# A nanobody against a ribonuclease P protein component

A phenylalanine on a lysine-rich helix is the landmark of this site, with a sheet beside it offering both hydrophobic and charged side chains. The target is the ribonuclease P protein component of a Hydrogenedentes bacterium, or possibly one domain of it. All structures and effects here are computed, and none has been checked by experiment.

Target sequence: MPGPQAFPRHERLTRKRDFETAFKSGRRSVGSAFICYVARRESQGRKFGFAVSRKVGTAVIRNRVKRYLREFFRTHRAQIDDDTHIVVVARPAAANAGYDQCVREMRRLLGEVEVMHG

Starting nanobody: QVQLVETGGGLVQAGGSLRLSCAASGRTFSSDQMAWFRQAPGTEREFVALILDTGFTQYADSVKGRFVISRDNDKNMAYLQMNSLKSEDTAIYYCGANIDQRDSSGRPLPGKWYWGQGTQVTVSS

Modelled complex:
Amino acid sequence: MPGPQAFPRHERLTRKRDFETAFKSGRRSVGSAFICYVARRESQGRKFGFAVSRKVGTAVIRNRVKRYLREFFRTHRAQIDDDTHIVVVARPAAANAGYDQCVREMRRLLGEVEVMHG
Amino acid sequence: QVQLVETGGGLVQAGGSLRLSCAASGRTFSSDQMAWFRQAPGTEREFVALILDTGFTQYADSVKGRFVISRDNDKNMAYLQMNSLKSEDTAIYYCGANIDQRDSSGRPLPGKWYWGQGTQVTVSS
């Protein structure tokens, strides 16, 4: 894959209603560091949101976790189905995960719900 | 086989407070998501708040800043602290839990919601 692009603003899940839909109706895959909620959203585009509560750690730790998730999506977005909303919830164990652990778990979780190819 | 029981409802004056409790049970009950919904007569059931086992929360705009959801994961309990109550908060409040579902091949499906019978909250002026 060519060099990664910046995480596009239009692929950010920002509306509260869209988070609610993913939580209420989405498919769910659970890992040690993350939980992924995945909802098909016809004609809504591919969008990613993050839920990283204070229980994960300090602001520094929470920002690092978000940075890892943004980098994961920035570099893997082409392998993810269009018209799919993904919300990633960080669990406390995410505080101790390095980037490679983040990638391995995210690939497994998104593969389990069948929205990631390759 | 999942049972949810709400308690703590009642009659309260406008501006007052109530705390609702929800006990979730079942032999192997485990849910990463618990929520409160409410329904006033002649309306559809309305989302109030949700909480994940990670501590992440979301609230309906109509209650944000006045209601606080919390949970005790060890006891499978959820709570809704309702402050600064208004007459429009009058409703039956339902506790819900979302339980994992998988198809015959073990693939994740959208979770199934289980609801309690509800508890009446009436806010008088």

Numbering is sequential along each chain and follows no antibody scheme. Every change is in the binder, and each variant is made from and compared with the template, the best design so far.

At the start, binder Gln33, Leu50, Leu52 and Phe56 surround the landmark, target Phe23. The binder's framework meets target Lys16, Glu20 and Lys24, while CDR3 reaches target Arg27, Arg28 and the stretch from Glu112 to Glu114.

## The helix around Phe23

The first variant combines p.Gln58Arg in CDR2 with p.Pro108Val in CDR3. Gln58 only grazes target Lys16, Phe19, Glu20 and Phe23, while Pro108 rests against target Glu112 and Val113. Predicted affinity decreases. No reliable pose emerges, so any explanation is tentative: arginine may be repelled by Lys16, or the loop may need the rigidity of proline.

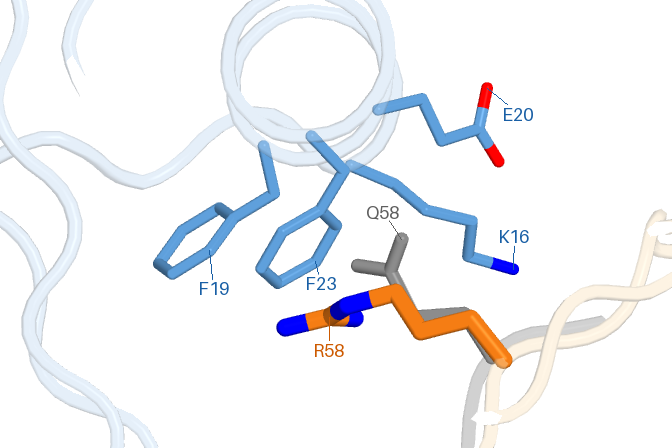
The change p.Gln58Arg beside target Lys16, Phe19, Glu20 and Phe23, with the old side chain gray, the new one orange and target residues blue, as in all close-ups. In every panel, a dashed line is a polar contact in that particular model; the description keeps to bonds found in a majority of the models.

Next, p.Gln33Ile in CDR1 is paired with p.Gln58Leu. Gln33 lies against target Phe23 and hydrogen-bonds to its backbone, and Gln58 skims the same helix. The pair is predicted to strengthen binding greatly, and both changes enter the template.

Ile33 contacts target Phe23 and Tyr37, and Leu58 settles against target Lys16, Phe19 and Glu20. Binder Ser31 gains a backbone hydrogen bond to target Arg28. Binder Asp32 loses its packing with Arg28 and its hydrogen bond to Tyr37, and binder Thr54 loses its packing with target Arg91. Better hydrophobic cover of the aromatic patch probably outweighs these losses, though the credit cannot be divided between the changes.

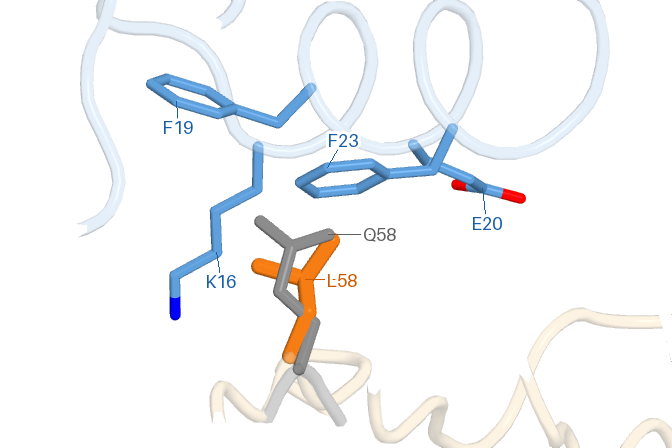
The change p.Gln58Leu with target Lys16, Phe19, Glu20 and Phe23.

## CDR3 and its neighbor in CDR1

Within CDR3, p.Asn98Phe accompanies p.Arg102Leu. In the template, Asn98 brushes target Lys24 and Arg102 forms a salt bridge with target Glu112. The predicted effect is strongly negative, and the complex cannot be placed with confidence. Leucine cannot keep the salt bridge, and a phenyl ring may also crowd the base of the loop.

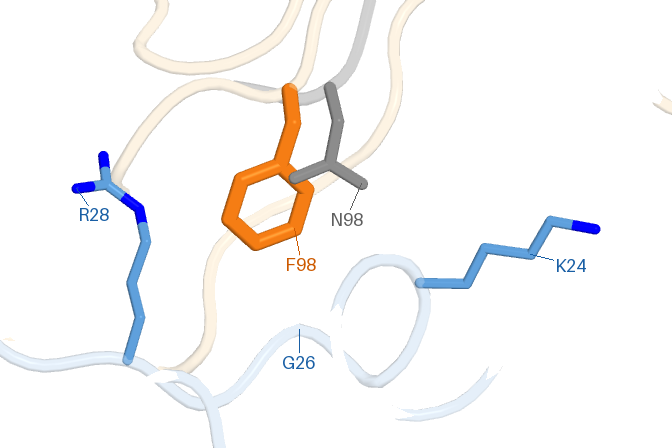
The change p.Asn98Phe near target Lys24, Gly26 and Arg28.

Another variant carries p.Ile33Leu and p.Gly111Ser. Ile33 touches both target Phe23 and Tyr37, whereas Gly111 in CDR3 barely reaches target Gly26. This is expected to be a much weaker binder.

Leu33 keeps Phe23 but loses Tyr37, and Ser111 makes only glancing contact with target Phe23, Lys24 and Gly26. Binder Asp32 and Asp100 now lean on target Arg28, while the Ser31 hydrogen bond disappears. Isoleucine's branching may fit the aromatic pair better, or the loop may need glycine's backbone freedom.

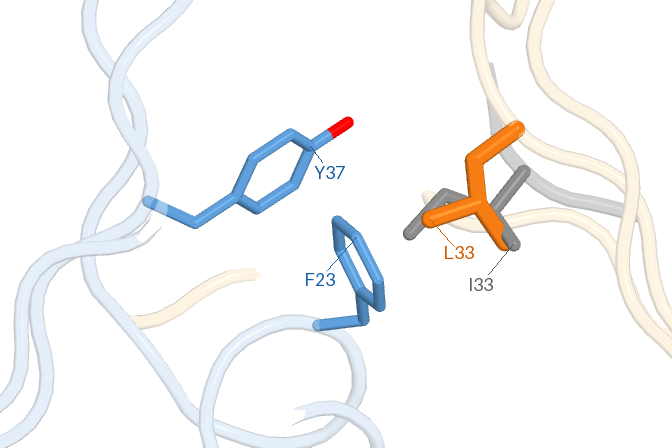
The change p.Ile33Leu with target Phe23 and Tyr37.

The combination of p.Asn98Leu and p.Arg102Leu again replaces the light touch on target Lys24 and the salt bridge to target Glu112. Predicted affinity decreases sharply, with no dependable pose. Since a smaller hydrophobic residue at 98 offers no rescue, suspicion falls on the shared loss of Arg102, although the loop may also need a polar residue at 98.

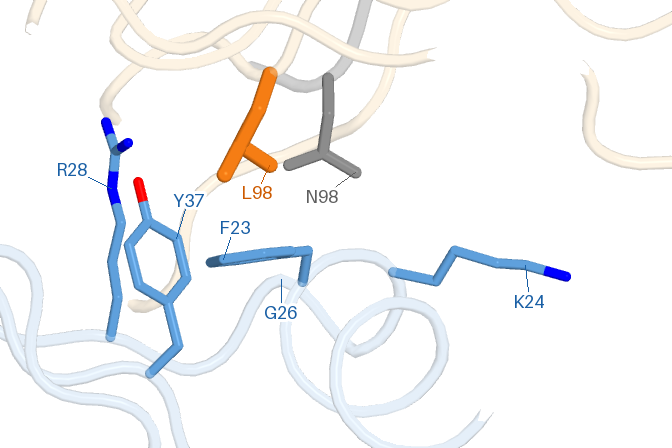
The change p.Asn98Leu among target Phe23, Lys24, Gly26, Arg28 and Tyr37.

## CDR2 across the helix and sheet

Binder Leu52 spans target Phe23 and Val89, and Pro110 in CDR3 lies against target Arg27. Making p.Leu52Tyr and p.Pro110His together is computed to be highly unfavorable. The binding mode becomes uncertain. Tyrosine may be too large or polar for this hydrophobic space, and histidine may disturb a turn shaped by proline.

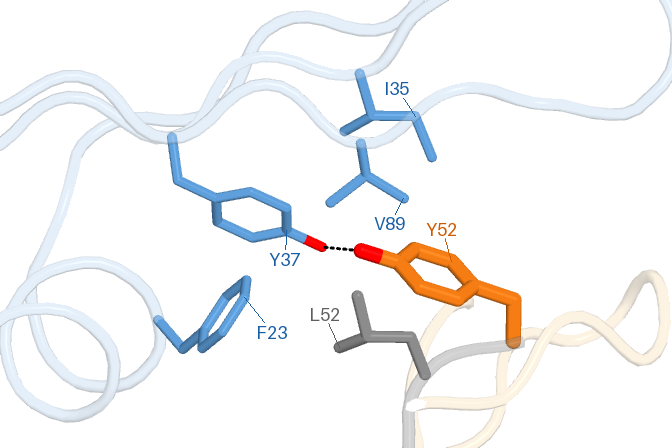
The change p.Leu52Tyr with target Phe23, Ile35, Tyr37 and Val89.

With p.Leu58Lys and p.Pro108Arg, positive charges replace the leucine against target Lys16, Phe19 and Glu20 and the proline against target Glu112 and Val113. The variant is predicted to weaken binding severely, and it yields no trustworthy pose. Each position has a target glutamate nearby, but the existing packing is plausibly worth more than a possible ion pair.

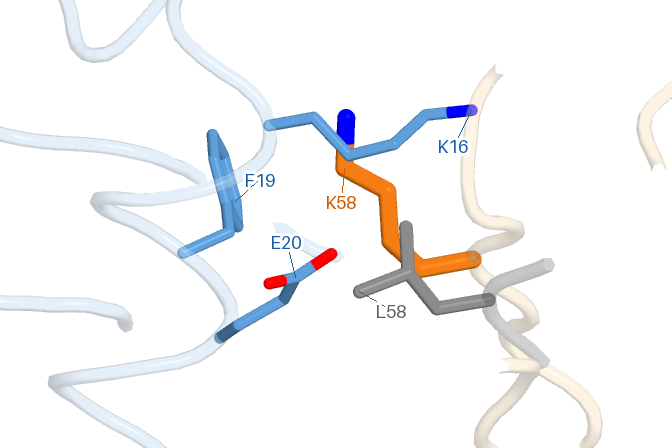
The change p.Leu58Lys beside target Lys16, Phe19 and Glu20.

The changes p.Ile33Asn and p.Thr54Arg come next. Ile33 covers target Phe23 and Tyr37, while Thr54 touches target Val89 and makes a backbone hydrogen bond with target Ser53. A large decrease in predicted affinity follows, and the pose is unresolved. Asparagine probably suits the aromatic patch poorly, and arginine would bring positive charge near target Arg91.

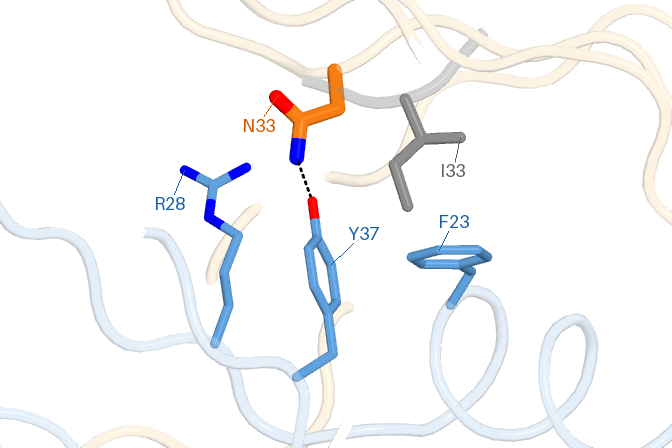
The change p.Ile33Asn near target Phe23, Arg28 and Tyr37.

In the variant with p.Phe56Leu and p.Arg102Pro, the residues replaced are a ring lying against target Phe23 and Ala51 and the partner of target Glu112. The predicted effect is negative and large, with no convincing placement of the binder. Reduced aromatic packing, the missing salt bridge or a proline-constrained CDR3 could each be responsible.

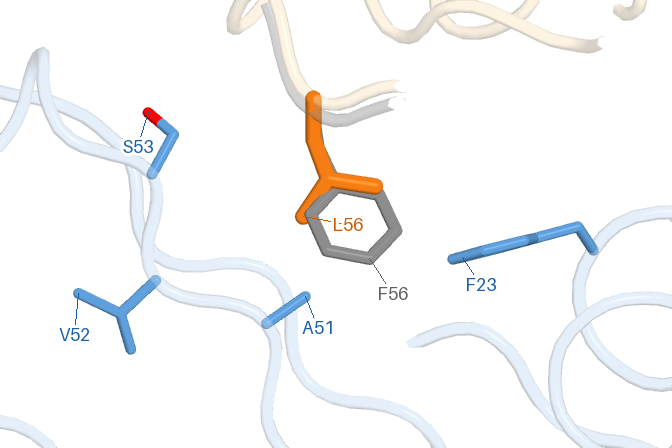
The change p.Phe56Leu with target Phe23, Ala51, Val52 and Ser53.

Pairing p.Ile33Phe with p.Leu58Asp alters the contact with target Phe23 and Tyr37 along with that to target Lys16, Phe19 and Glu20. A far weaker binder is expected, and its position on the target is uncertain. Phenylalanine may overfill the space at 33, while aspartate would trade hydrophobic surface for a like charge near Glu20.

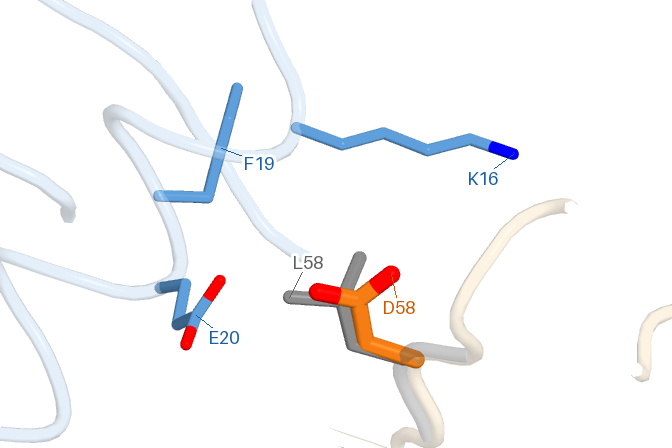
The change p.Leu58Asp, overlaid on the template's pose, with target Lys16, Phe19 and Glu20.

On its own, p.Leu58Tyr puts a ring where leucine meets target Lys16, Phe19 and Glu20. The change is computed to be unfavorable. Tyr58 keeps Lys16 and Phe19 but no longer packs with Glu20, which suggests that a compact aliphatic side chain follows this helix better than a rigid ring.

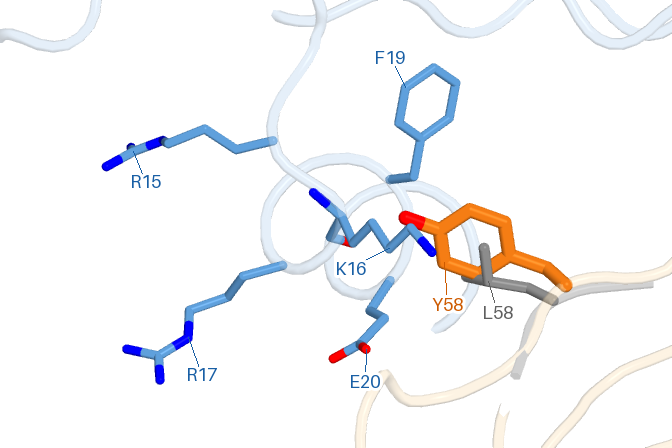
The change p.Leu58Tyr beside target Arg15, Lys16, Arg17, Phe19 and Glu20.

## The sheet edge at Val89 and Arg91

Two CDR2 changes, p.Leu52Phe and p.Thr54Val, are made together. Both original residues touch target Val89; Leu52 also meets target Phe23, and Thr54 has its backbone hydrogen bond with target Ser53. Predicted affinity decreases.

Phe52 keeps the leucine's contacts and adds target Tyr37. Val54 retains the hydrogen bond but exchanges Val89 for target Pro92. Elsewhere, binder Asp100 gains packing with target Arg28, the Ser31 hydrogen bond is lost, and Leu58 leaves target Phe19. The extra bulk may shift the binder enough to loosen more distant contacts.

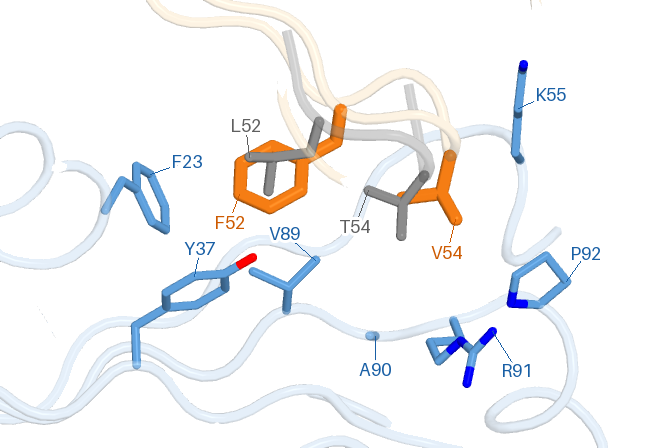
The changes p.Leu52Phe and p.Thr54Val with target Phe23, Tyr37, Lys55, Val89, Ala90, Arg91 and Pro92.

The single change p.Thr54Glu lengthens and charges the residue that contacts target Ser53 and Val89. It is predicted to strengthen binding and joins the template. Glu54 keeps the backbone hydrogen bond, lies along target Ile35, Val89 and Arg91, and forms a salt bridge with Arg91. Glutamate seems well matched here because its methylenes can cover the hydrophobic residues while its carboxylate reaches the arginine.

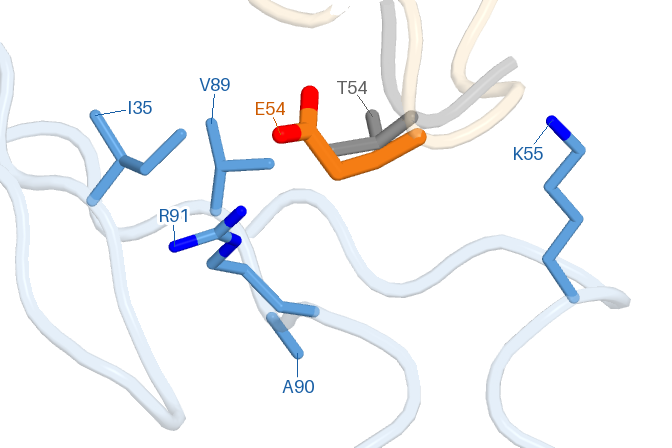
The change p.Thr54Glu with target Ile35, Lys55, Val89, Ala90 and Arg91.

## The charged rim

Also made alone, p.Arg102Ser replaces the CDR3 arginine paired with target Glu112. The predicted effect is strongly negative. Ser102 has no stable target contact, and although binder Asn98 gains a hydrogen bond and Asp100 a salt bridge to target Arg28, they do not compensate. This isolates Arg102 as important, probably for its reach and charge, and its loss could explain the earlier leucine and proline variants at this position.

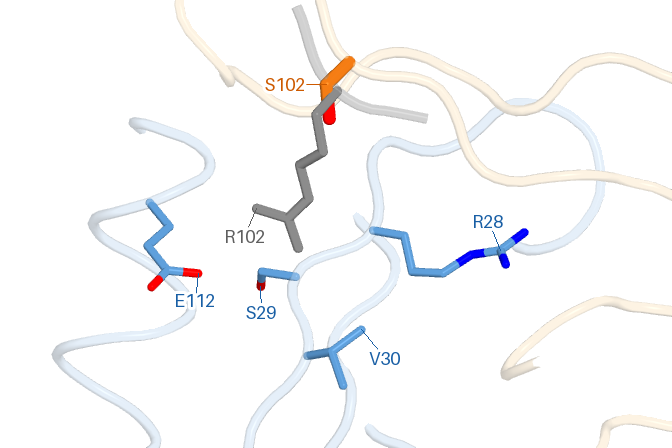
The change p.Arg102Ser near target Arg28, Ser29, Val30 and Glu112.

A further variant joins p.Ile33Pro to p.Glu54Asp. Ile33 spans target Phe23 and Tyr37, and Glu54 contacts target Ile35, Ser53 and Val89 while pairing with Arg91. The combination is expected to be a weaker binder.

Pro33 touches only Tyr37. Asp54 keeps Val89 and adds further hydrogen bonding to Ser53, but loses Ile35 and Arg91. Binder Asn98 gains hydrogen bonds to target Arg28, while the Arg102 salt bridge breaks. Aspartate appears too short to reach Arg91, though the reduced cover of Phe23 may matter as much.

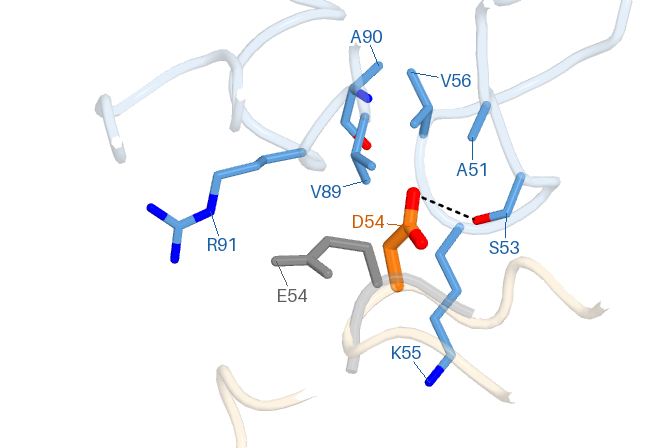
The change p.Glu54Asp with target Ala51, Ser53, Lys55, Val56, Val89, Ala90 and Arg91.

In CDR2, p.Asp53Tyr and p.Tyr59Gln affect residues at the fringe of the interface: Asp53 grazes target Lys55, and Tyr59 grazes target Lys16. Predicted affinity increases, and both changes are kept.

The new side chains remain just as peripheral, so their own contacts do not explain the gain. Binder Leu58 exchanges target Lys16 for Phe23, Asn98 hydrogen-bonds to target Arg28, and Gly111 forms a backbone-to-backbone hydrogen bond with target Gly26. A small reseating of the binder may be responsible, but neither change can be credited alone.

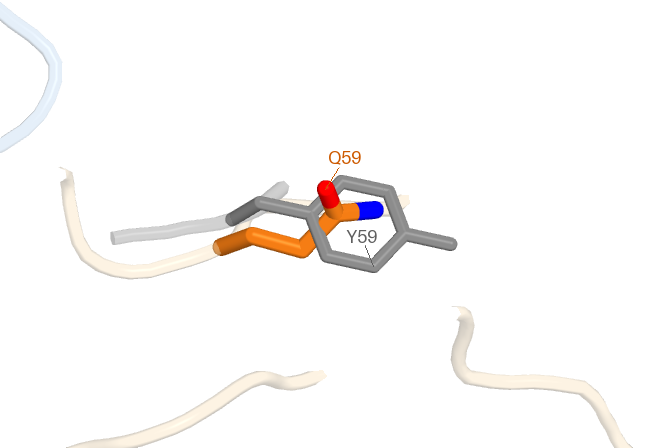
The change p.Tyr59Gln, with no target residue close enough to be drawn.

## The assembled interface

The best design carries p.Gln33Ile, p.Asp53Tyr, p.Thr54Glu, p.Gln58Leu and p.Tyr59Gln. It has a confidently modelled interface and is expected to be a much stronger binder than the starting nanobody.

Final sequence: QVQLVETGGGLVQAGGSLRLSCAASGRTFSSDIMAWFRQAPGTEREFVALILYEGFTLQADSVKGRFVISRDNDKNMAYLQMNSLKSEDTAIYYCGANIDQRDSSGRPLPGKWYWGQGTQVTVSS

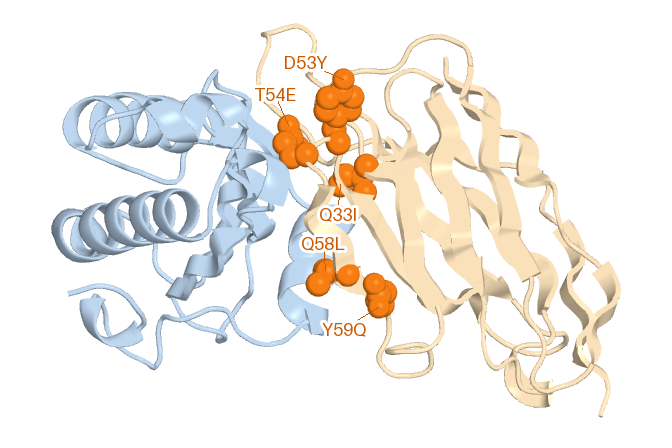
The whole final complex, with the target pale blue, the binder pale orange and side chains that differ from the start shown as orange spheres.

## What this target wants

The predictions favor a close hydrophobic fit around target Phe23, supplied by binder Ile33, Leu50, Leu52, Phe56 and Leu58. Isoleucine at 33 also reaches target Tyr37, and leucine at 58 extends the cover to target Phe19 and Glu20. Variants with rings at 33, 52 or 58, or with charges at 58, all lose predicted affinity, though only p.Leu58Tyr is tested alone.

At the rim, the predictions favor long, complementary charged side chains: binder Glu54 for target Arg91, and binder Arg102 for target Glu112. Both are supported by single changes, and shorter or uncharged replacements are best avoided.

Binder Asn98, Pro108, Pro110 and Gly111 are sensible to retain, with the caveat that each is altered only in pairs. Tyr53 and Gln59 are favored together, for reasons that remain uncertain. The modelled interface also includes untested contacts, from binder Phe37 and Trp113 to target Lys24, Phe47 to target Glu20, Asp61 to target Lys16, and Arg107 to target Glu114. Above all, the predictions argue against adding bulk or charge at the expense of the packing around Phe23, and against giving up Arg102.